User: The target is the YlxR domain-containing protein.

Target sequence: MSQPIRMCIVCRERSLQDSLQRLQIVNGELMLFSKVGRSFYICKACMTNNEKKVVKILNNKCKTNHKAMMEFGKIFKEIGSNG

Starting nanobody, numbered sequentially like the target: QVQLQESGGGLVQPGGSLTLSCAASGYSALILVSGWFRQAPGKENEGVAAIAARSGTTTYADSVKGRFTISRDNAKDTVYLRMNSLKPEDTAIYYCASLAILIRGLERRLYWGQGTQVTVSS

Predicted starting complex, target first:
Amino acid sequence: MSQPIRMCIVCRERSLQDSLQRLQIVNGELMLFSKVGRSFYICKACMTNNEKKVVKILNNKCKTNHKAMMEFGKIFKEIGSNG
Amino acid sequence: QVQLQESGGGLVQPGGSLTLSCAASGYSALILVSGWFRQAPGKENEGVAAIAARSGTTTYADSVKGRFTISRDNAKDTVYLRMNSLKPEDTAIYYCASLAILIRGLERRLYWGQGTQVTVSS
């Protein structure tokens, strides 16, 4: 059975779905696709060779980040202890 | 890889002001949160201020609330710490830090600058 053809959102080249990195945004947070919700794809070549454009595009998609602030806050407290 | 470069430290009188800058460079990660930490001689590291890269939400240590302001210029990938009403106890090496997610593998990483000295003395 053939795989679906999908487009890399960075370079817009089409490839087999399994050859692409499948991602999603959940509550403003970037993550690997978990079988729920809308997803998008970035090819491995762009992940390796076109990182500036990848980061720019992902920045526009992410809203961030209640969870990231809580995570940073824990680091904030842990660094302040000698323990 | 993200690289962080602080600037703006120096010697200032009590009651004076300084603005620290932290310029980020690198293409392999999304910055999620940036902040400032400090370490005075012989003391533990202390968190000073943090800002979320997208929402602009801020938090401050109680010891600097009302005197320090953190801000971010997303176009320049630069974080600022405006320090007013400086006191001798603010004397420390100030480090910027950023929590980022690597685009390859989506691993979270904490990156540190090398520090800039702030000295508040008459």
């Amino acid at each position: 059975m053939s795989q679906p053809i999908r487009m890399c959102i960075v370079c817009r080249e089409r490839s087999l779905q399994d050859s692409l990195q499948r991602l999603q945004i959940v509550n403003g947070e970037l993550m690997l696709f978990s079988k729920v919700g809308r997803s998008f794809y970035i090819c491995k070549a762009c992940m390796t060779n076109n990182e500036k454009k990848v980061v720019k595009i992902l920045n526009n998609k992410c809203k961030t980040n209640h969870k990231a602030m809580m995570e940073f806050g824990k680091i904030f407290k842990e660094i302040g202890s000698n323990g | 890889q993200v690289q962080l470069q602080e600037s703006g430290g120096g010697l200032v009188q009590p009651g004076g002001s300084l603005t620290l800058s932290c310029a980020a460079s690198g293409y392999s990660a999304l910055i999620l949160v940036s902040g400032w930490f400090r370490q005075a001689p012989g003391k533990e590291n202390e968190g000073v201020a943090a800002i979320a890269a997208r929402s602009g939400t801020t938090t401050y240590a109680d010891s600097v609330k009302g005197r320090f302001t953190i801000s971010r210029d997303n176009a320049k990938d630069t974080v600022y710490l405006r320090m007013n009403s400086l006191k001798p106890e603010d004397t420390a090496i100030y480090y910027c830090a950023s929590l980022a997610i690597l685009i390859r593998g989506l691993e979270r990483r904490l990156y540190w600058g090398q520090g800039t000295q702030v000295t508040v003395s008459s």

Advisor: All structures here are computer models, and every effect on binding is predicted from them rather than measured.

User: What happens with Leu32Ser and Thr57Val in the nanobody?

Advisor: This mutant is predicted to impair binding. In CDR1, Leu32 rests against the target's Ala68, which the smaller, polar serine only grazes, so some hydrophobic contact is probably lost. Position 57 in CDR2 just brushes target Met69 either way. The starting design remains the template.

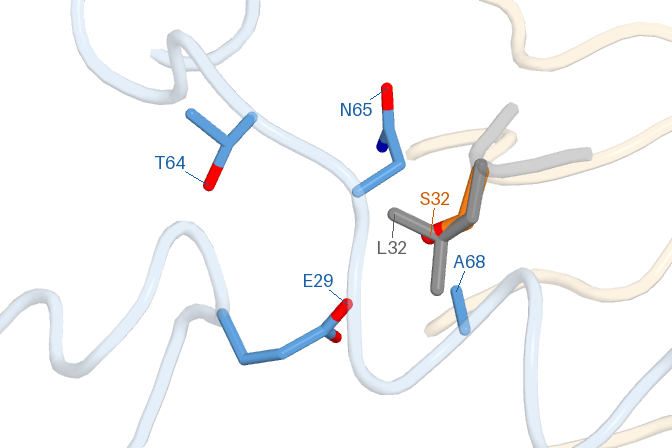
Leu32Ser near target Thr64, Asn65 and Ala68, with the old side chain gray, the new one orange and target residues blue. These views use one predicted model apiece and draw its polar contacts as dashes; the text counts only contacts that most of the models share.

User: How about Tyr27Lys with Arg54Ile?

Advisor: The pair is expected to hurt. Tyr27 in CDR1 lies against the target's Lys52, while a lysine finds no stable partner, perhaps because like charges repel. In CDR2, Ile54 reaches target Cys62 and Asn65, but its side chain cannot replace arginine's hydrogen bonds to Asn59. Neither swap is kept.

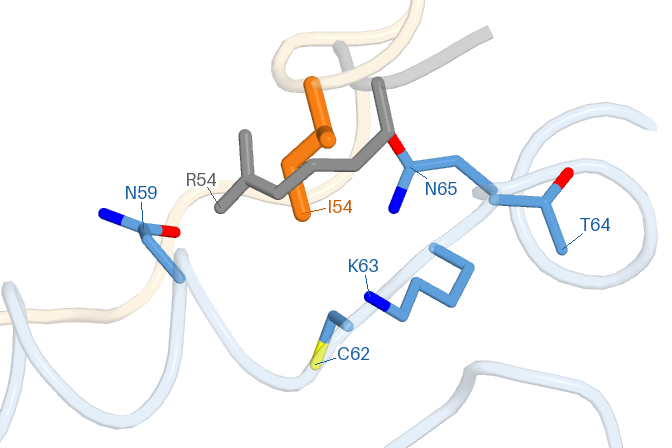
Arg54Ile beside target Asn59, Cys62 and Asn65.

User: And Leu30Val with Ser55Gly?

Advisor: Computed binding goes up, and this mutant becomes the template. The contacts do not readily explain it: Val30 keeps the target's Leu58 but gives up Val55 and Asn59, and Gly55 loses serine's faint contacts. Glycine may let CDR2 bend more comfortably. Elsewhere, the binder's Arg104 gains a hydrogen bond to the backbone of target Met47.

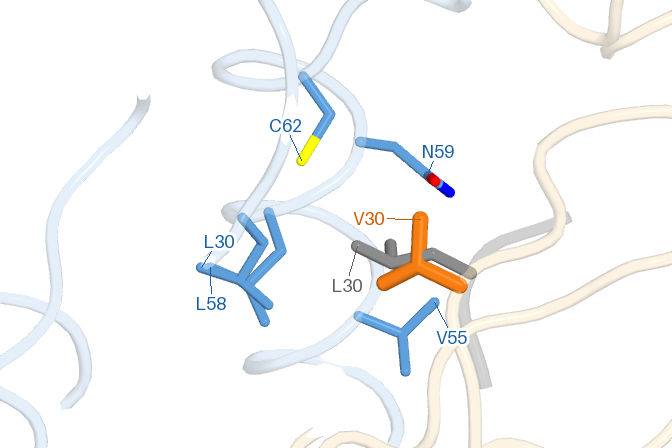
Leu30Val facing target Val55, Leu58 and Asn59.

User: What do Leu32Asn and Val33Ile do?

Advisor: They are predicted to impair binding severely, so the template stays. Asn32 loses leucine's contact with target Ala68 and its backbone hydrogen bond to Thr64. Val33 nestles among the target's Ala68, Met69 and Phe72, whereas isoleucine reaches only Phe72. Together they seem to unseat CDR1 from this hydrophobic helix face.

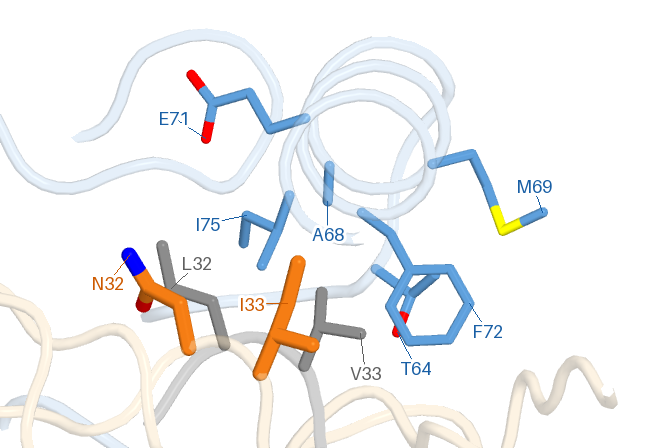
Val33Ile and Leu32Asn near target Thr64, Ala68, Met69 and Phe72.

User: What about Tyr27Asn and Val30Met?

Advisor: Computed binding goes down. Asn27 stays against the target's Lys52 but loses tyrosine's contact with Glu51. Met30 reaches further than valine, adding target Leu30 and Asn59 to Leu58. That extra reach may not offset the losses, which include the hydrogen bond from the binder's Arg104. The template is unchanged.

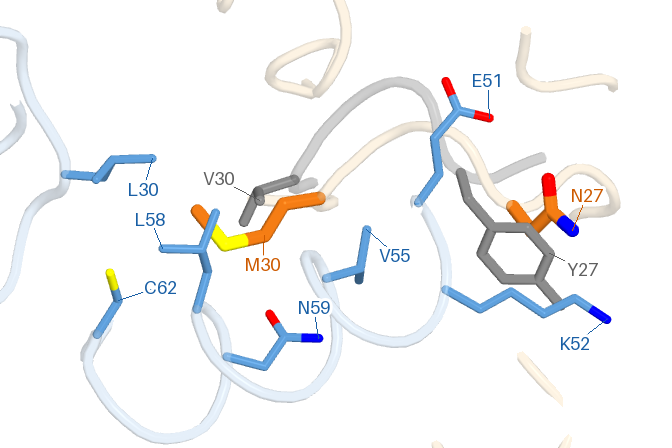
Val30Met and Tyr27Asn with target Leu30, Glu51, Lys52, Leu58 and Asn59.

User: Suppose we combine Val30Ile, Val33Ser and Ser34Asn.

Advisor: That is expected to hurt badly, and none is carried forward. Ile30 adds contact with the target's Val55, and position 34 only skims Phe72 before and after. Ser33, though, lets go of target Ala68 and Met69. A small polar group on that greasy patch is a plausible cause, although the swap is not isolated.

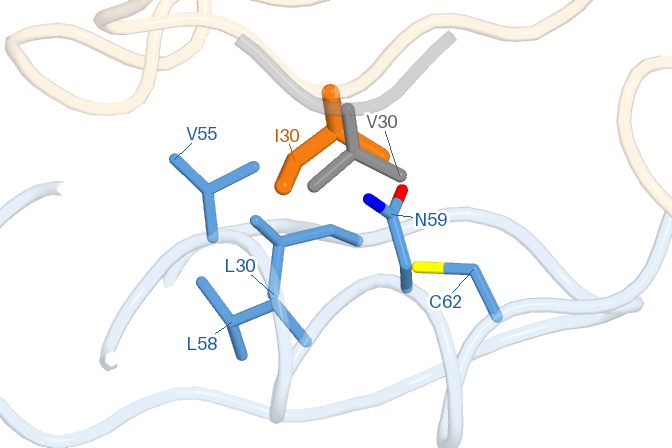
Val30Ile near target Val55 and Leu58.

User: How does Val33Asn with Thr57Met fare?

Advisor: Computed binding falls sharply, and the template stands. The binder has no reliable placement, so new contacts cannot be read. Val33 covers the target's Ala68, Met69 and Phe72, while Thr57 is peripheral, which makes the polar asparagine the likelier culprit.

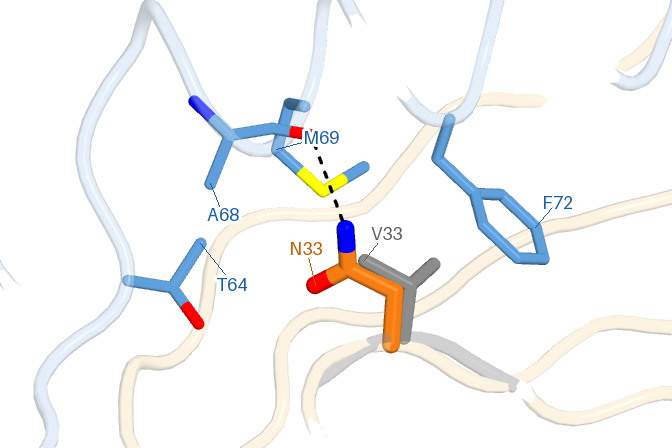
Val33Asn with target Ala68, Met69 and Phe72.

User: What if Tyr27Asn and Val30Met come with Thr57Asp?

Advisor: This combination is predicted to improve binding and becomes the template. Asn27 again touches the target's Lys52, and Met30 spans Leu58, Asn59 and Cys62. Where threonine only brushed target Met69, Asp57 leans on it and hydrogen-bonds to His66. Binder residues 53 and 54 also gain backbone hydrogen bonds to target Asn65. Since the other two swaps were unfavorable without it, Thr57Asp makes the difference here, perhaps by anchoring CDR2.

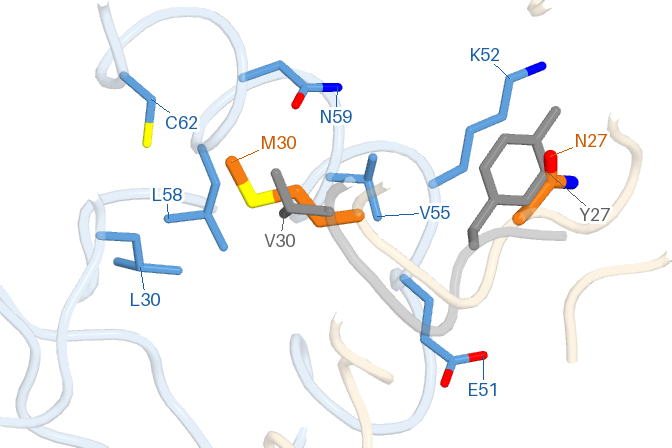
Val30Met and Tyr27Asn with target Lys52, Leu58, Asn59 and Cys62.

User: What comes of Gly35Tyr, Ala53Thr and Ile103Met?

Advisor: They are expected to hurt greatly, and all are dropped. The model cannot settle on a bound arrangement. In the template, Gly35 lies near target Phe72, Ala53's backbone bonds to Asn65, and Ile103 in CDR3 fits among Met47, Glu51, Val54 and Val55. A tyrosine may find no room, but any of the swaps could be responsible.

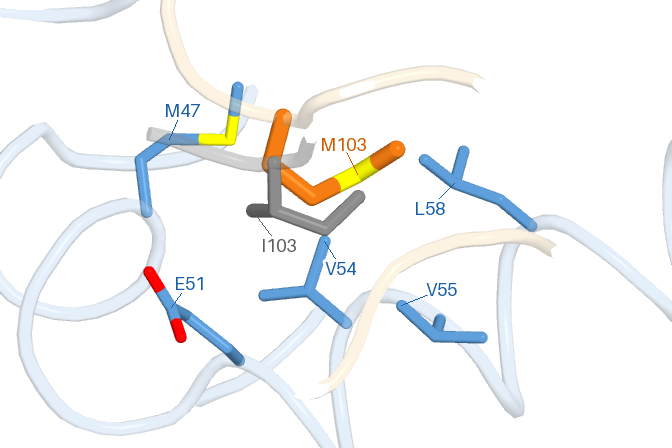
Ile103Met among target Met47, Glu51, Val54 and Val55.

User: And Ser34Thr with Ile101Leu?

Advisor: Binding is predicted to improve, making this the template. Old and new side chains alike make only glancing contact, position 34 with target Phe72 and position 101 with target Leu30. The binder's Ser28 now meets the target's Glu51. A subtle change in loop shape is possible, but the contacts leave the cause open.

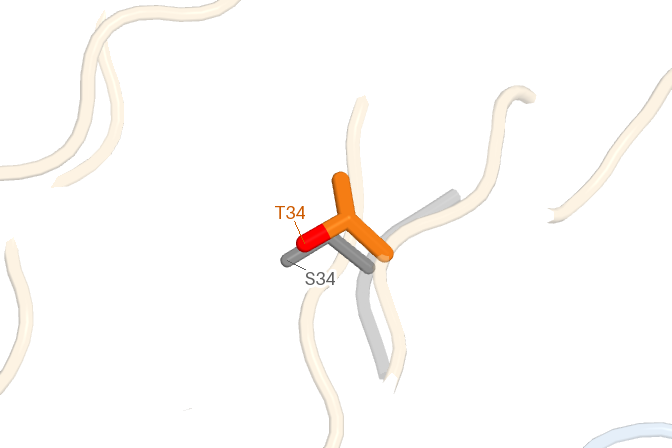
Ser34Thr, with no target residue close enough to be drawn.

User: What about Arg54Lys and Leu110Ile?

Advisor: Computed binding is essentially unchanged, so the template stays. Lysine, also long and positive, preserves arginine's hydrogen bond to the backbone of target Asn59, along with the backbone bonds to Asn65. In CDR3, Ile110 keeps the target's Ile75 but loses Phe72. These conservative swaps may each be tolerated, or may offset one another.

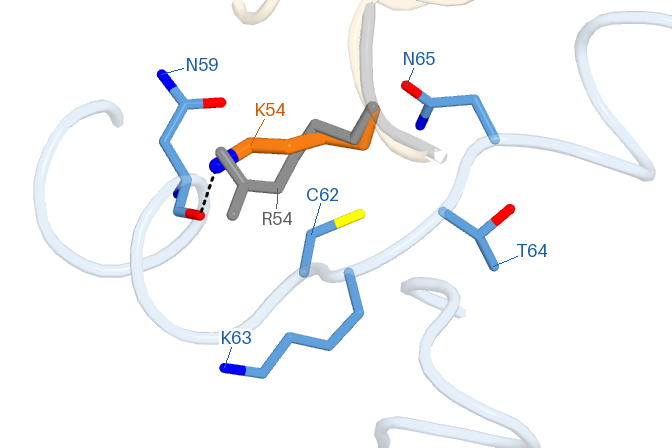
Arg54Lys along target Asn59, Cys62, Lys63, Thr64 and Asn65.

User: How do Val33Met and Leu101Trp turn out?

Advisor: They are predicted to impair binding heavily and are discarded. Met33 retains target Met69 and Phe72 but loses Ala68. Trp101 presses on the target's Leu30 more than leucine does, yet the binder's Leu99, Ile103 and Leu110 all shed contacts. The added bulk may push the loops out of position.

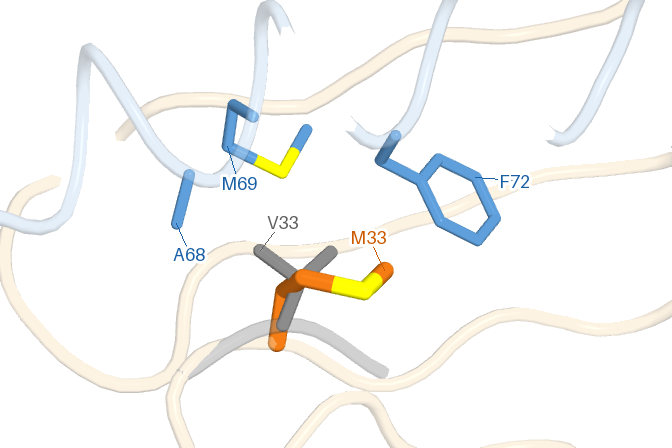
Val33Met against target Ala68, Met69 and Phe72.

User: What happens with Leu99Arg and Leu106Ile?

Advisor: Computed binding drops steeply, leaving the template as it is. Leu99 lies on the target's Glu71 and Phe72, while arginine keeps only Phe72, putting a charge beside an aromatic surface. Position 106 moves from target Gln21 and Met47 to Leu23 and Leu32, and the binder's Arg108 switches its salt bridge from target Glu71 to Glu29. CDR3 appears to be displaced.

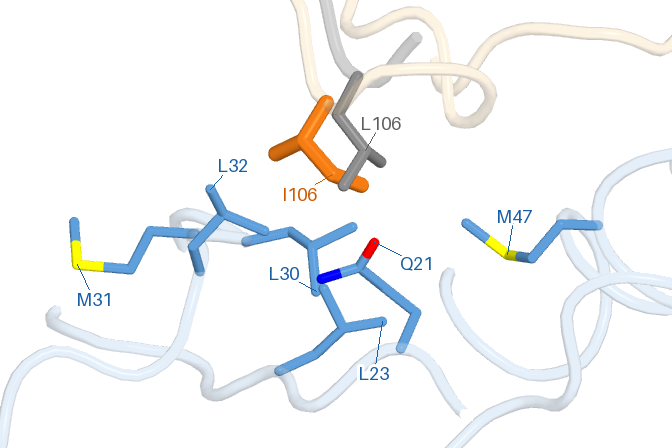
Leu106Ile near target Gln21, Leu23, Leu32 and Met47.

User: And Ile51Glu with Ala52Leu?

Advisor: This mutant is expected to hurt considerably and is set aside. Position 51 hardly reaches target Met69 either way. Leu52 makes fuller contact than alanine, with target Thr64, Asn65 and Met69, but the binder loses hydrogen bonds from Ala53 to Asn65 and from Arg54 to the Asn59 backbone. Leucine may crowd CDR2, or glutamate may disturb its fold.

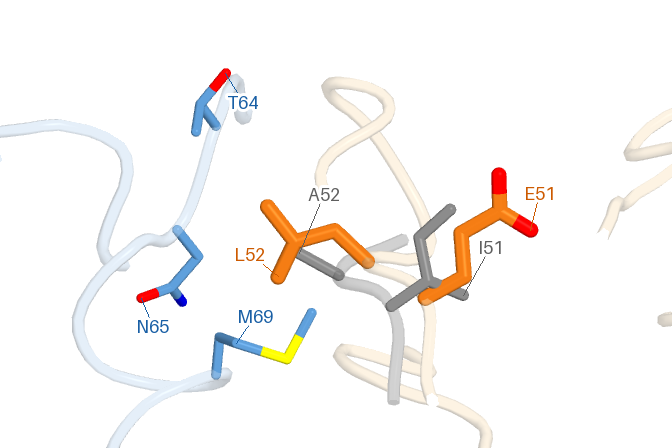
Ala52Leu and Ile51Glu beside target Thr64, Asn65 and Met69.

User: What do Leu99Ile and Leu110Val do?

Advisor: Computed binding goes down, so both leucines stay. Ile99 keeps the same target partners, Glu71 and Phe72. The shorter Val110 loses the target's Phe72 and scarcely reaches Ile75, which suggests that this hydrophobic surface is left less well covered.

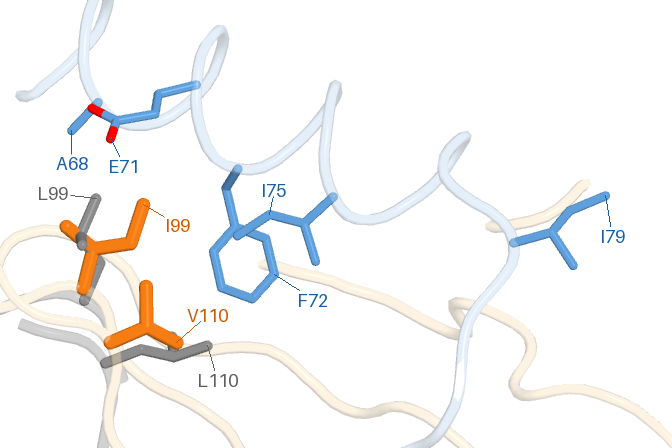
Leu99Ile and Leu110Val facing target Glu71, Phe72 and Ile75.

User: What if Asn27Tyr and Gly55Ser restore the starting residues?

Advisor: That is predicted to impair binding markedly, and the template holds. Tyr27 regains the target's Glu51 but lacks the backbone hydrogen bond that Asn27 now makes with Lys52. Ser55 loses glycine's backbone bond to target Lys63, and the binder's Arg54 loses a backbone bond to Asn65. This fits the idea that CDR2 benefits from glycine's flexibility, though both swaps may contribute.

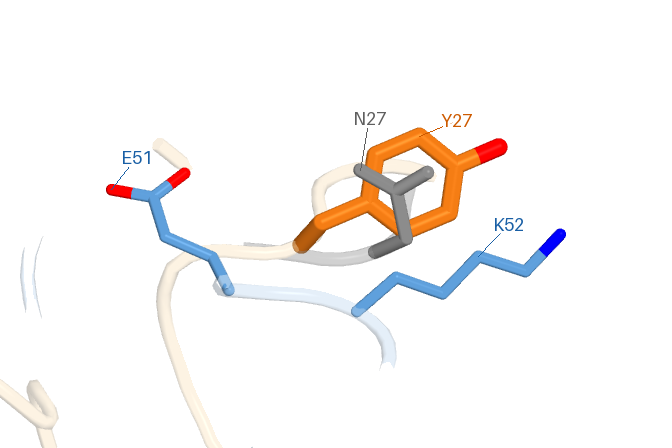
Asn27Tyr next to target Glu51 and Lys52.

User: How about Leu32Phe and Asp57Lys?

Advisor: They are expected to hurt, and neither is adopted. Phe32 keeps the target's Ala68 and adds Asn65. Lys57 lies along target Met69 but loses aspartate's hydrogen bond to His66. Reversing the charge beside that histidine is a plausible cost, though the larger ring may also fit poorly.

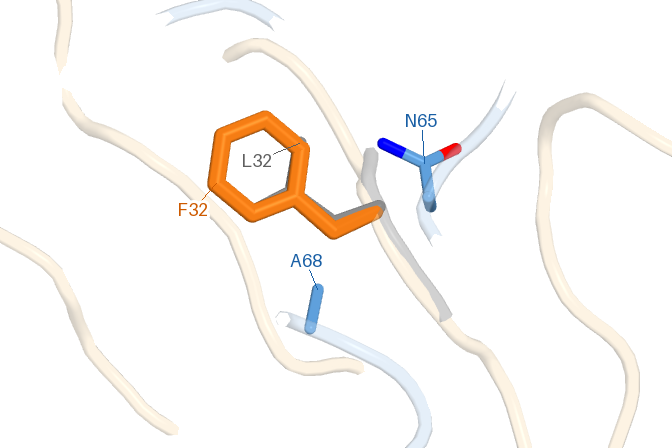
Leu32Phe by target Asn65 and Ala68.

User: And Met30Ile with Arg54Gly?

Advisor: Computed binding goes down a long way, so the template is retained. Ile30 holds the target's Leu58 but no longer reaches Asn59 or Cys62. Gly54 makes a backbone hydrogen bond to target Lys63 but gives up arginine's bonds to Asn59 and Asn65. Shortening both side chains probably loosens the grip on this helix end and the loop after it.

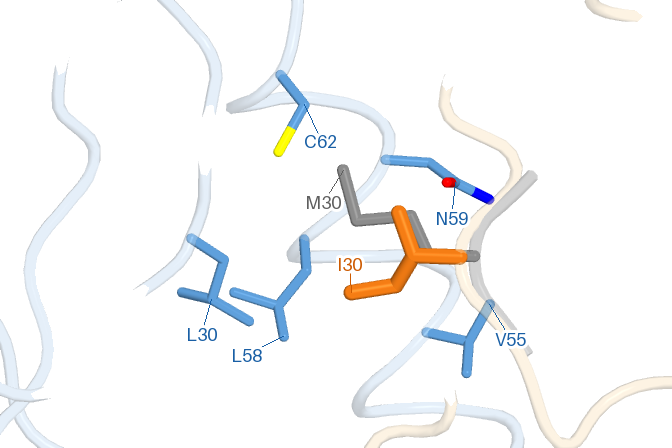
Met30Ile near target Leu58, Asn59 and Cys62.

User: What about Ser28Arg and Leu106Gly?

Advisor: Binding is predicted to be impaired, and the swaps are not kept. Arg28 adds a salt bridge to the target's Glu51, which serine only touches. Gly106 abandons leucine's contacts with target Gln21 and Met47. The charge pair, probably exposed to water, may be too little to repay that loss.

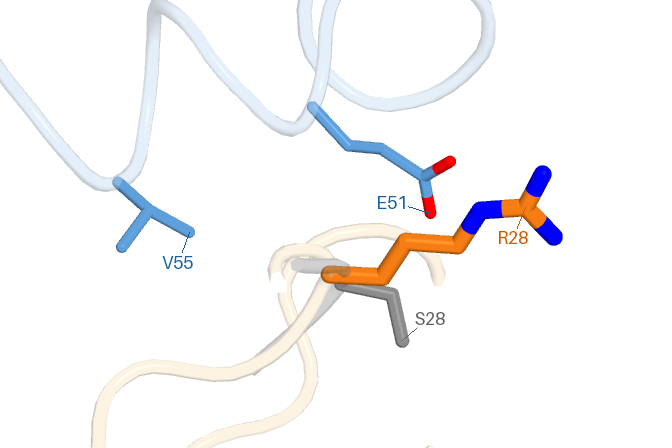
Ser28Arg with target Glu51 and Val55.

User: Which design comes out best overall?

Advisor: The current template, carrying Tyr27Asn, Leu30Met, Ser34Thr, Ser55Gly, Thr57Asp and Ile101Leu. It is predicted to bind far better than the start, with a confidently modelled interface.

Final sequence: QVQLQESGGGLVQPGGSLTLSCAASGNSAMILVTGWFRQAPGKENEGVAAIAARGGDTTYADSVKGRFTISRDNAKDTVYLRMNSLKPEDTAIYYCASLALLIRGLERRLYWGQGTQVTVSS

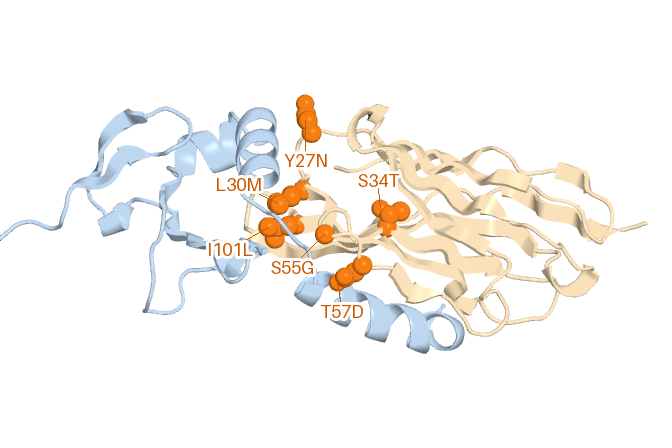
The whole final complex, with the target pale blue, the binder pale orange and side chains that differ from the start as orange spheres.

User: What does this target want from a binder?

Advisor: The predictions favor hydrophobic cover for the target's helix face from Ala68 to Ile79, supplied by the binder's Leu32, Val33, Ala50, Leu99 and Leu110 and by framework Phe37 and Trp112. Binder Ile103 and Leu106 cover target Met47 and its surroundings, while Met30 reaches Leu58 and Cys62.

Around that core, they favor polar anchors: Asp57 for target His66, Arg108 for Glu71, and a long arginine or lysine at 54 for Asn59. Binder Asn27 and Gly55 suit backbone bonds to target Lys52 and Lys63. Thr34 and Leu101 help as a pair, for unclear reasons.

Most swaps come in groups, so individual blame is uncertain. Still, the predictions argue against replacing the binder's Val33, even with another hydrophobic residue, against polar groups at 32 or 99, against bulk at 35 or 52, and against much shorter side chains at 54, 106 or 110.